Designing a nanobody against Caldisphaera Gar1

The target is the H/ACA RNA-protein complex protein Gar1 from Caldisphaera: MYNKKGEVLLPVPSNKKLELLGKPRNIIFNYILVNIENKGLKLKINSNVYDSKFNLIGKISDIIGNVNKPYAVVKLSKDKINMNDVFFVEVKRYWNRYHKR

The starting nanobody, numbered sequentially along its chain, is: QVQLQESGGGLVQAGGSLRLSCAASGNIDVRDDMGWYRQAPGKEREFVAAIISDGSTHYADSVKGRFTISRDNAKNTVYLQMNSLKPEDTAVYYCASISDMYWGQGTQVTVSS

Structure prediction before any mutation:
């Protein structure tokens, strides 16, 4: 599938990308704590979070912990979570010349 | 048009090694987050390895110490070196652009006992 400029249309919007978030730690009610394993990651509240199969599982609700061991708090939108999984978060993509006019 | 093309699969004896390659084209840049997944018969596709934009690597527990993900940015290619292969590693292996949520076509790896 291609857009009007002949570029391949991908499931993620052209100004967004997924980045590694990390492995889940534990679930508390409808929230899941996720180890932040990508040290360069700049998280924003309400960013979409995906499981390893690219299914949406929730949104960033908070960032807690200390600077050496931070955790993302994800408000779940899905009932079943694989605790042996790895999660990814949607972030802004700096547009490269292939995706911009 | 194919954006990710896996190669290097095949039949190997337990304890052996294989190196998988994934050539990316089109809008997929291997400097983004890239990964390898696998799907054994009757099972769901599972995460194997990722290499992220800062160059760090991340692995499923079942493959740590045996598999190594790497990339060659000049060739826009990602690799998976698989050592000490076990029969339970038998699967179709898929390259993925994690950043773009895009899967390759897959390459079969079969490990015989």
């Amino acid at each position: 599938m291609y857009n009007k400029k002949g570029e391949v249309l991908l499931p993620v919007p052209s100004n967004k990308k997924l980045e590694l978030l990390g492995k889940p730690r534990n679930i508390i009610f409808n929230y899941i704590l996720v180890n932040i394993e990508n040290k360069g990651l700049k998280l924003k509240i309400n960013s979409n979070v995906y499981d390893s199969k690219f299914n949406l599982i929730g949104k960033i609700s908070d960032i807690i912990g200390n600077v050496n061991k931070p955790y993302a708090v994800v408000k779940l939108s899905k009932d079943k979570i694989n605790m042996n999984d790895v999660f990814f978060v949607e972030v802004k993509r700096y547009w490269n010349r292939y995706h911009k006019r | 048009q194919v954006q990710l093309q896996e190669s290097g699969g095949g039949l190997v004896q337990a304890g052996g090694s294989l190196r998988l390659s994934c050539a990316a084209s089109g809008n997929i840049d291997v400097r983004d987050d890239m990964g390898w997944y696998r799907q054994a018969p009757g099972k769901e596709r599972e995460f194997v390895a990722a290499i992220i934009s800062d160059g760090s690597t991340h692995y499923a527990d079942s493959v740590k110490g045996r598999f190594t993900i790497s990339r060659d940015n000049a060739k826009n290619t990602v690799y998976l070196q698989m050592n000490s292969l076990k029969p339970e590693d038998t699967a179709v292996y898929y390259c993925a652009s994690i950043s773009d949520m895009y899967w390759g076509q897959g390459t079969q790896v079969t490990v015989s006992s």

Every structure and every change in binding described here is a computational prediction, unconfirmed by measurement.

The first mutant is I98Y. In the starting design, our first incumbent, Ile98 of the binder's CDR3 rests against the target's Phe54 and Phe88. The predicted interface for I98Y is far worse than the incumbent's. The mutant finds no reliable placement on the target, so we can only infer that a rigid, bulky ring does not fit beside the two phenylalanines.

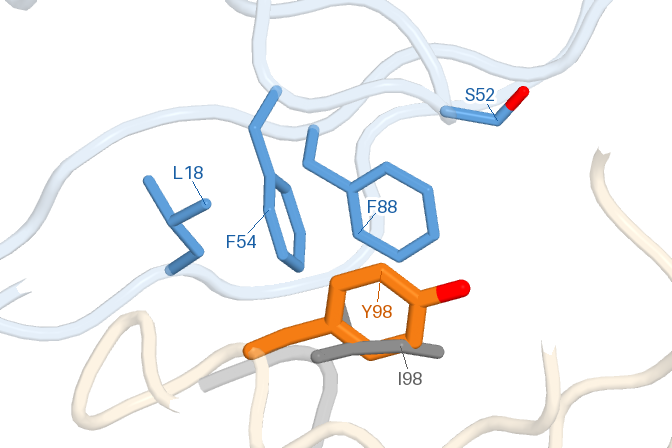
I98Y near the target's Leu18, Phe54 and Phe88, with the old side chain gray, the new one orange and target residues blue. Throughout, dashed lines are the polar contacts of just the one model drawn; the description keeps to bonds found in a majority of the models.

Y102N changes a CDR3 tyrosine that lies against the target's Leu10. Relative to the incumbent, predicted binding deteriorates. Asn102 only grazes the target's Phe54, and the binder's Asp100 also loses touch with Leu10. A small amide is probably a poor replacement for an aromatic ring at this edge.

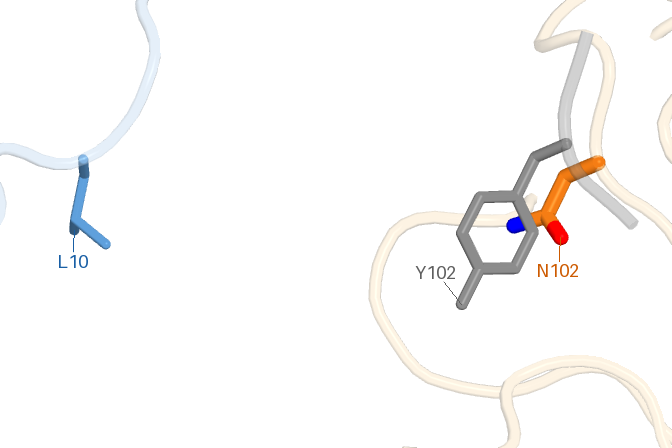
Y102N beside the target's Leu10.

S99W also falls in CDR3. Ser99 touches the target's Lys17 and hydrogen-bonds to the backbone of Leu18, partly through its own backbone. The computed effect on binding is strongly negative. No dependable complex emerges. Backbone pairing requires close approach, which probably leaves no room for tryptophan.

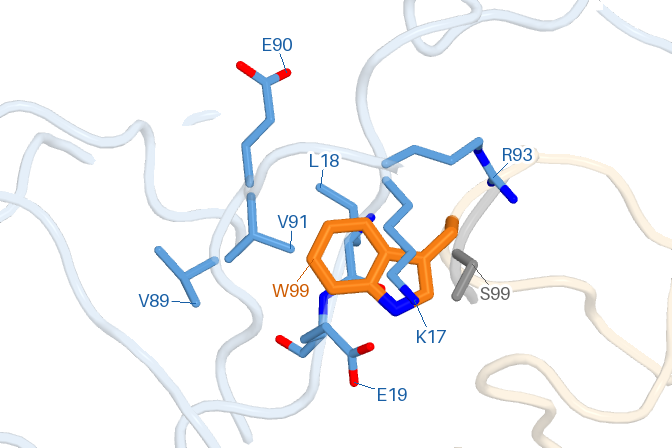
S99W laid onto the earlier design's pose, near the target's Lys17, Leu18 and Glu19.

D33S replaces a CDR1 aspartate that hydrogen-bonds to the backbone of the target's Leu20 and presses against Glu19, another negative residue. If D33S is made, binding is predicted to be better. Ser33 hydrogen-bonds to Glu19, as does the binder's Ser53, although Asp100 and Tyr102 no longer contact the target's Leu10. Exchanging charge repulsion for a hydrogen bond is the likely gain. This mutant becomes the incumbent.

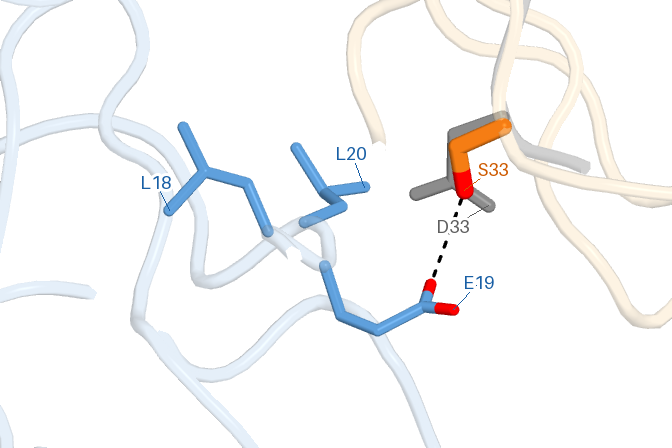
D33S with the target's Leu18, Glu19 and Leu20.

D100Y alters the CDR3 aspartate that forms a salt bridge with the target's Arg93. The modelled interface is worse than the incumbent's. Tyr100 leans on Leu10 and Arg93 and hydrogen-bonds to the arginine, while the binder's Met101 reaches the target's Val12. These additions apparently cannot repay the lost charge pairing, so Asp100 stays.

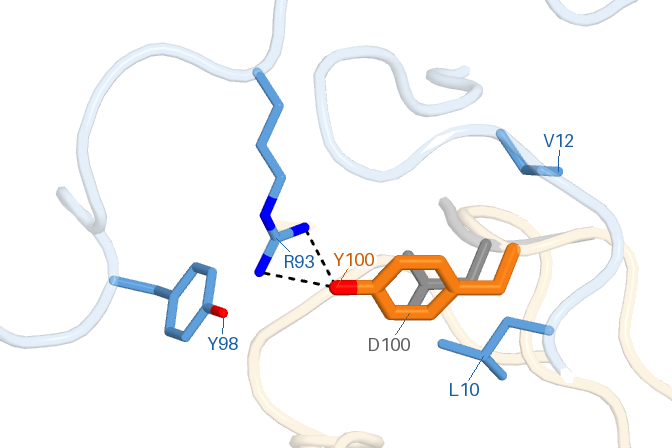
D100Y among the target's Leu10, Val12 and Arg93.

S99D returns to the CDR3 serine that touches the target's Lys17 and bonds to the Leu18 backbone. Predicted binding deteriorates sharply. Asp99 still meets Lys17, but the Leu18 bonds vanish and the binder shifts. Its Asp32 loses salt bridges to the target's Lys17 and Arg93, and its Trp103 leaves Lys53. Taken with the tryptophan result, this suggests that position 99 needs a small, uncharged residue, even with a lysine nearby.

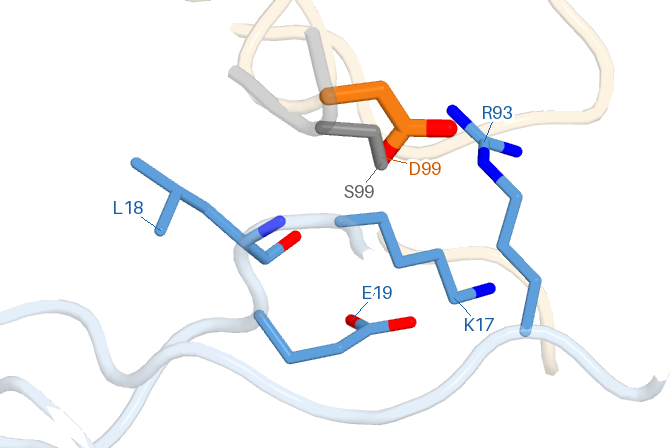
S99D near the target's Lys17, Leu18, Glu19 and Arg93.

I98M puts a flexible, unbranched side chain where isoleucine contacts the target's Phe54 and Phe88. The predicted effect on binding is strongly negative. Met98 keeps only Phe88. Elsewhere, the binder's Met101 gains the target's Val12 and its Lys64 is no longer close to the target's like-charged Lys23, but neither change rescues the mutant. Since tyrosine also fares badly, isoleucine's compact, branched shape seems to matter beyond hydrophobicity alone.

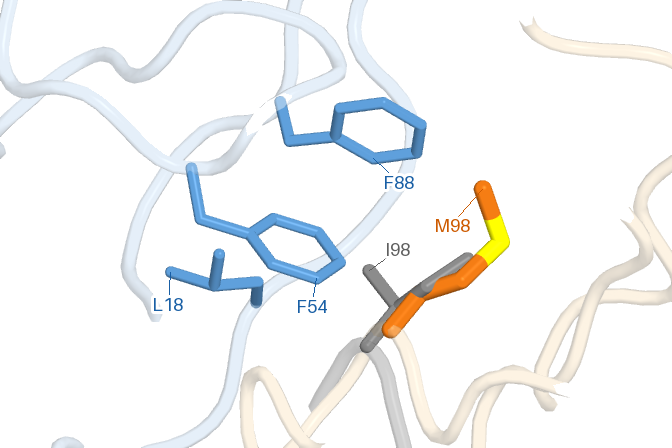
I98M with the target's Leu18, Phe54 and Phe88.

H58I moves to CDR2, where the incumbent's His58 lies against the target's Leu20. With this substitution, binding is expected to be better. Ile58 contacts Leu20, Lys23 and Val86, and the binder shifts, giving up the bond from its Ser53 to the target's Glu19. Fuller coverage of a largely nonpolar patch may explain the gain in this setting. The new incumbent carries D33S and H58I.

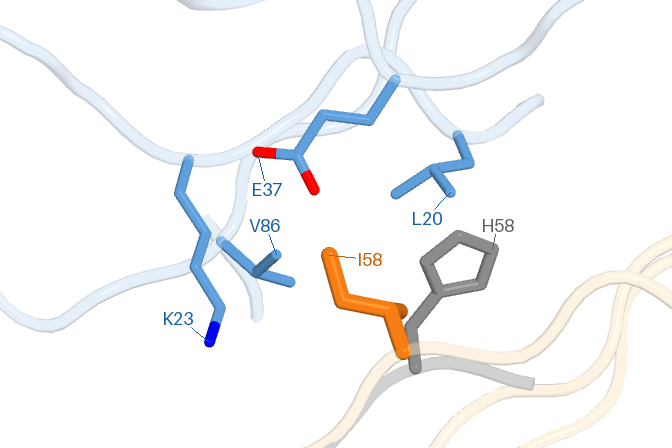
H58I among the target's Leu20, Lys23, Glu37 and Val86.

N27Y replaces a CDR1 asparagine that hydrogen-bonds to the backbone of the target's Pro11. The predicted interface is about as good as the incumbent's. Tyr27 lies against Pro11 and Pro13, while the binder's Ile58 loses the target's Val86. Gains and losses plausibly cancel, and Asn27 is kept.

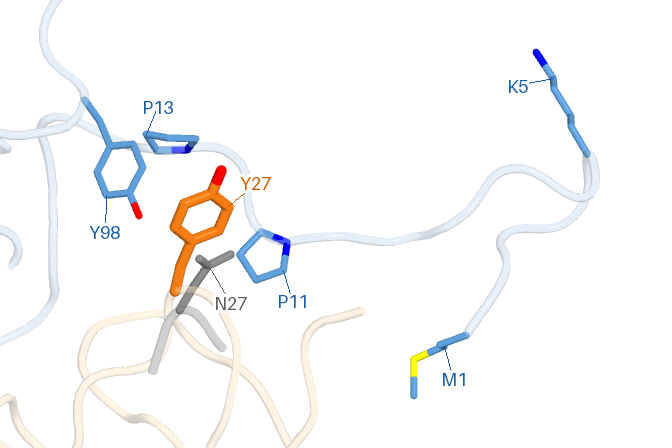
N27Y near the target's Pro11 and Pro13.

I58S shortens the CDR2 side chain that spans the target's Leu20, Lys23 and Val86. Relative to the incumbent, computed binding deteriorates. Ser58 retains Leu20 and hydrogen-bonds to Glu37, and the binder moves so that its Met101 touches the target's Pro11 and Val12. Serine is probably too small to cover the patch, and the new bond does not compensate.

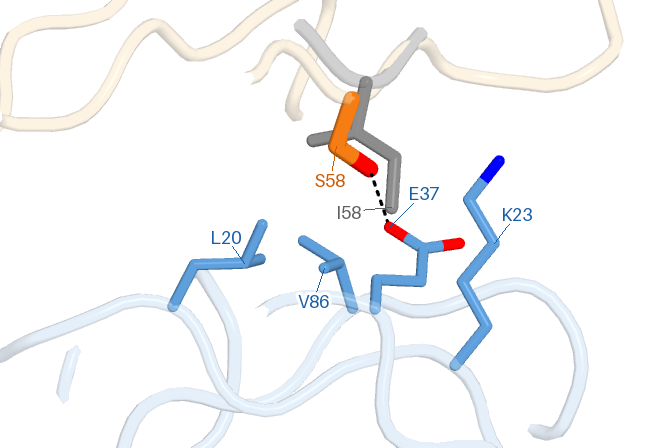
I58S among the target's Leu20, Lys23, Glu37 and Val86.

D100Y is now tried with Ile58 present, again replacing the aspartate paired with the target's Arg93. The predicted effect on binding is negative. Tyr100 touches and hydrogen-bonds to Arg93, but the binder shifts: its Tyr102 reaches the target's Val8, and its Ser99 loses a bond to the Leu18 backbone. The same result in two backgrounds strengthens the inference that Arg93 prefers a negative partner.

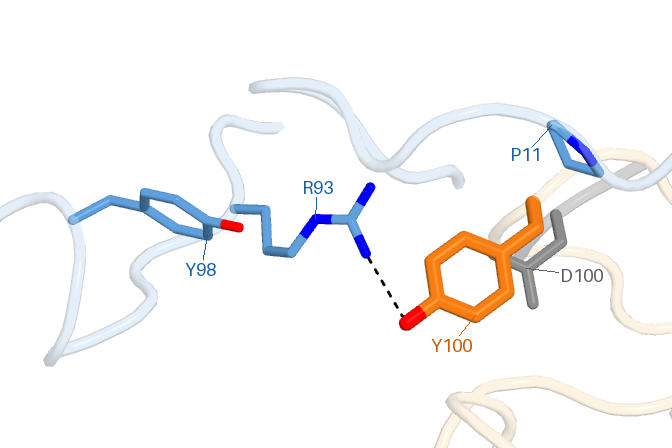
D100Y with the target's Pro11, Arg93 and Tyr98.

The next mutant combines I52A and D54S in CDR2. Ile52 contacts the target's Leu20 and Asn38, whereas Asp54 has no lasting partner. If both are made, binding is predicted to be better. Ala52 keeps Leu20, and Ser54 hydrogen-bonds to Asn38. As the binder resettles, its Ser53 bonds to the target's Lys17 and, through its backbone, to Glu19, while Ser33 trades its Glu19 bond for simple contact. Less bulk and less negative charge may let the loop seat better, but neither substitution can be credited alone. Both join the incumbent.

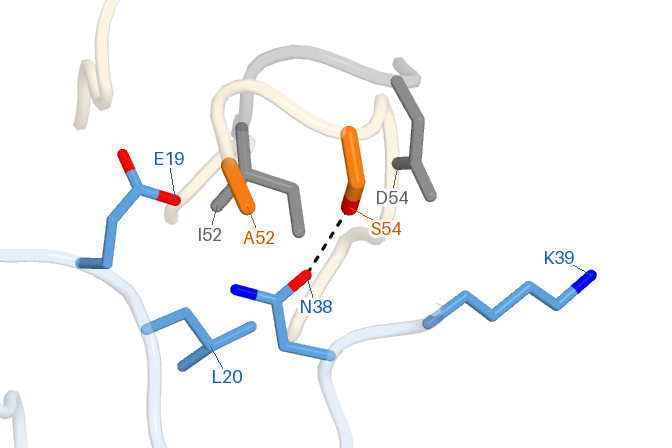
I52A and D54S near the target's Glu19, Leu20, Asn38 and Lys39.

D29S changes a CDR1 aspartate with no persistent target contact. The modelled interface is roughly equal to the incumbent's. Ser29 finds no partner either, which probably explains the indifference, and the substitution is not kept.

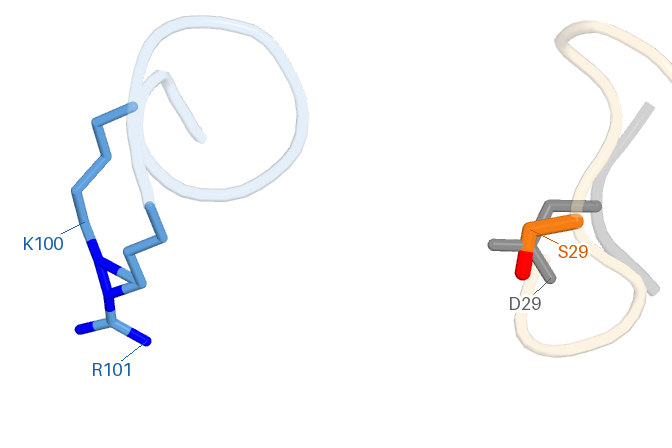
D29S with the target's Lys100 and Arg101.

Y102F removes the hydroxyl from a CDR3 tyrosine that by now only brushes the target's Phe54. Predicted binding remains essentially unchanged. Phe102 makes the same faint contact, so the hydroxyl looks dispensable; the earlier loss with asparagine may reflect removal of the ring when it still met Leu10. Tyr102 stays.

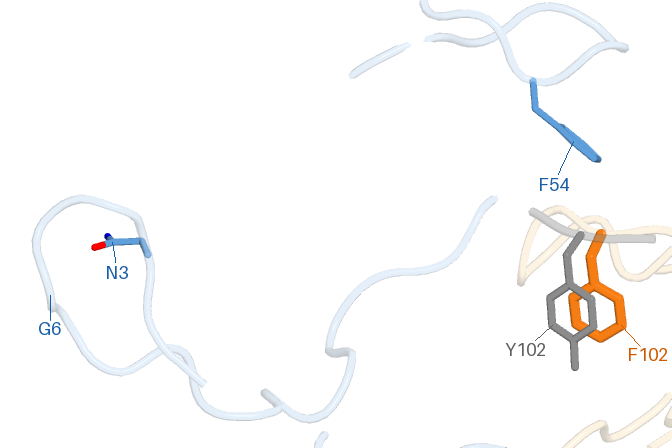
Y102F near the target's Asn3, Gly6 and Phe54.

D29Q puts a longer, neutral side chain in place of the unpartnered CDR1 aspartate. The computed effect on binding is neutral. Gln29, like serine, forms no stable contact, suggesting that this position lies outside the working interface. The incumbent stands.

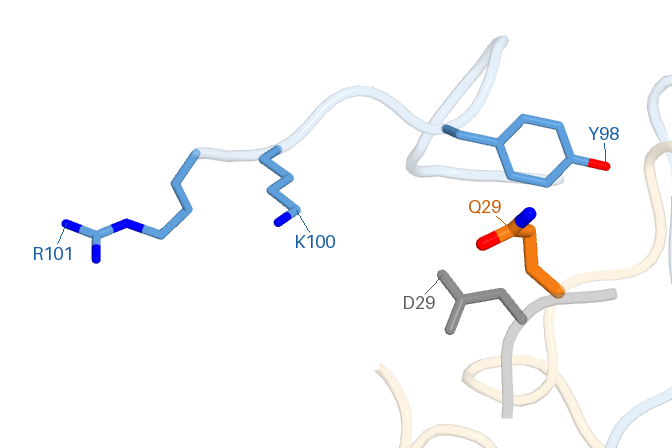
D29Q with the target's Tyr98, Lys100 and Arg101.

I28T and Y59R come together. Ile28 in CDR1 has no regular target contact, and Tyr59 in CDR2 uses its backbone to hydrogen-bond to the target's Lys23. With both made, binding is expected to be comparable. Thr28 remains unengaged and Arg59 keeps the bond, presumably because any side chain leaves that backbone in place here. Neither is carried forward.

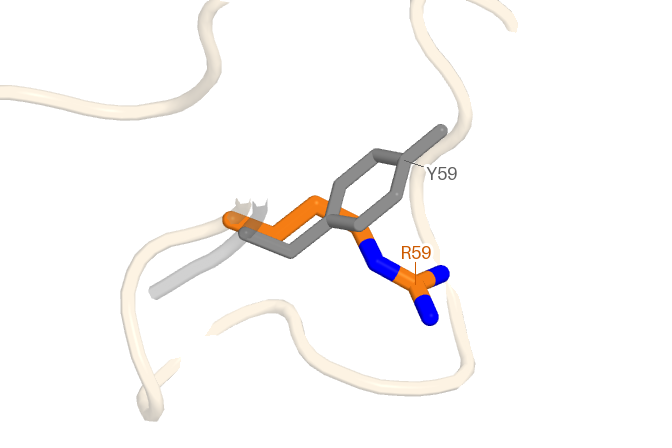
Y59R, with no target residue close enough to draw.

G26P stiffens CDR1 at a glycine that makes no sustained contact with the target. The predicted interface is about level with the incumbent's. Pro26 gains no contact, and the binder's Ser53 loses its bond to the target's Lys17, a distant change with no evident explanation. Gly26 is retained.

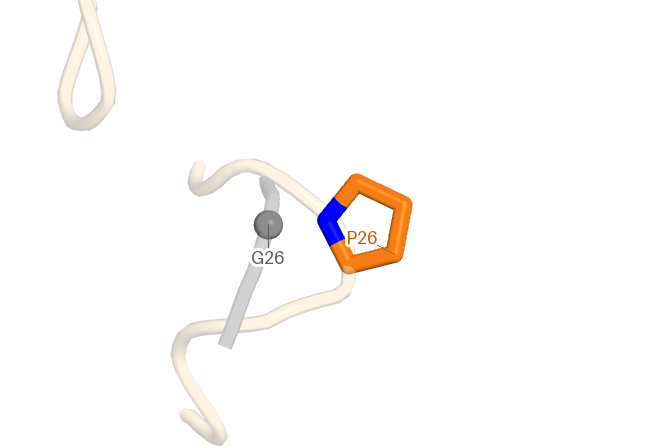
G26P, with the old binder laid onto the new pose and no target residue close enough to draw.

I58H restores the original CDR2 histidine where isoleucine now touches the target's Leu20, Gly22, Lys23, Glu37 and Val86. Relative to the incumbent, predicted binding stays about the same. His58 contacts Leu20 and Val86 and hydrogen-bonds to Glu37, while the binder's Ser53 and Tyr59 lose their bonds to the target's Lys17 and Lys23. Isoleucine's earlier advantage thus seems to depend on context: with CDR2 remodelled, histidine also reaches Val86. Ile58 stays.

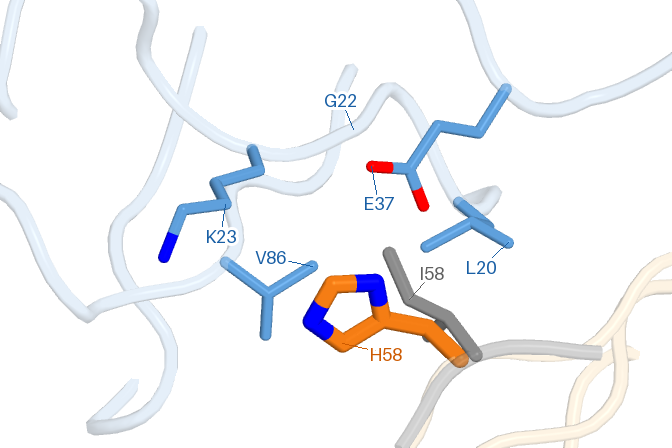
I58H among the target's Leu20, Gly22, Lys23, Glu37 and Val86.

Y59R is tested alone, at the CDR2 tyrosine whose backbone bonds to the target's Lys23. The predicted effect on binding is neutral. Arg59 preserves that bond, supporting the view that this contact depends on the main chain. The substitution is not adopted.

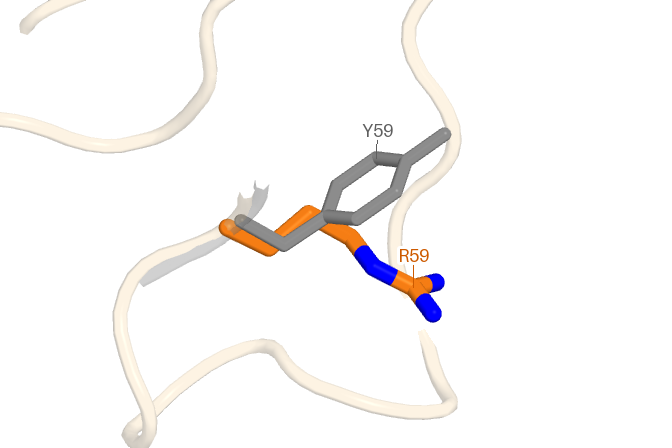
Y59R alone, with no target residue near enough to draw.

The best design overall carries D33S, I52A, D54S and H58I. It is predicted to bind far better than the starting nanobody, with a confidently modelled interface. Its sequence is: QVQLQESGGGLVQAGGSLRLSCAASGNIDVRDSMGWYRQAPGKEREFVAAIASSGSTIYADSVKGRFTISRDNAKNTVYLQMNSLKPEDTAVYYCASISDMYWGQGTQVTVSS

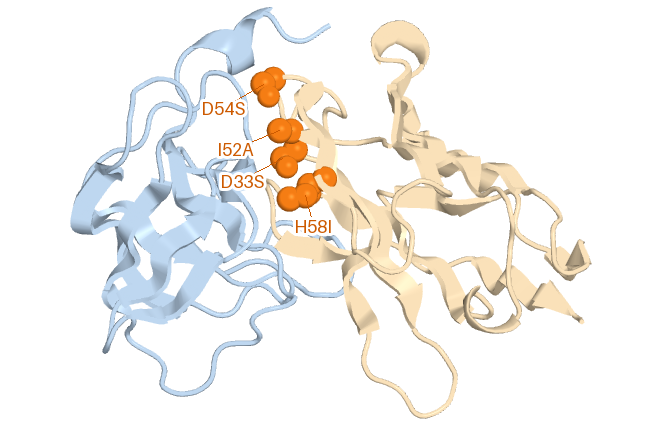
The final complex, with the target pale blue, the binder pale orange and side chains that differ from the start as orange spheres.

For this target, the predictions favor a closely fitted CDR3. Keep the branched Ile98 against the target's Phe54 and Phe88, the small Ser99 against the Leu18 backbone, and the negative Asp100 opposite Arg93. At binder position 102, either tyrosine or phenylalanine serves. Other binder contacts appear in the final model but go untested by substitution: Asp32 pairs with the target's Lys17 and Arg93, Asp61 pairs with Lys23, and Tyr37, Phe47, Met101 and Trp103 together cover Leu18, Ser52, Phe54, Val86 and Phe88.

Around the target's Glu19, Leu20 and Asn38, the predictions favor small, uncharged binder residues: serine at 33, and alanine at 52 together with serine at 54. Position 58 needs enough bulk to span the target's Leu20 and Val86, which isoleucine supplies, as does histidine in the final loop. The substitutions tried at binder positions 26 to 29 and 59 make little predicted difference. What the predictions disfavor is a negative charge facing the target's Glu19, bulk or negative charge at binder position 99, tyrosine or methionine at 98, serine at 58, asparagine at 102, and trading the Arg93 salt bridge for an aromatic contact.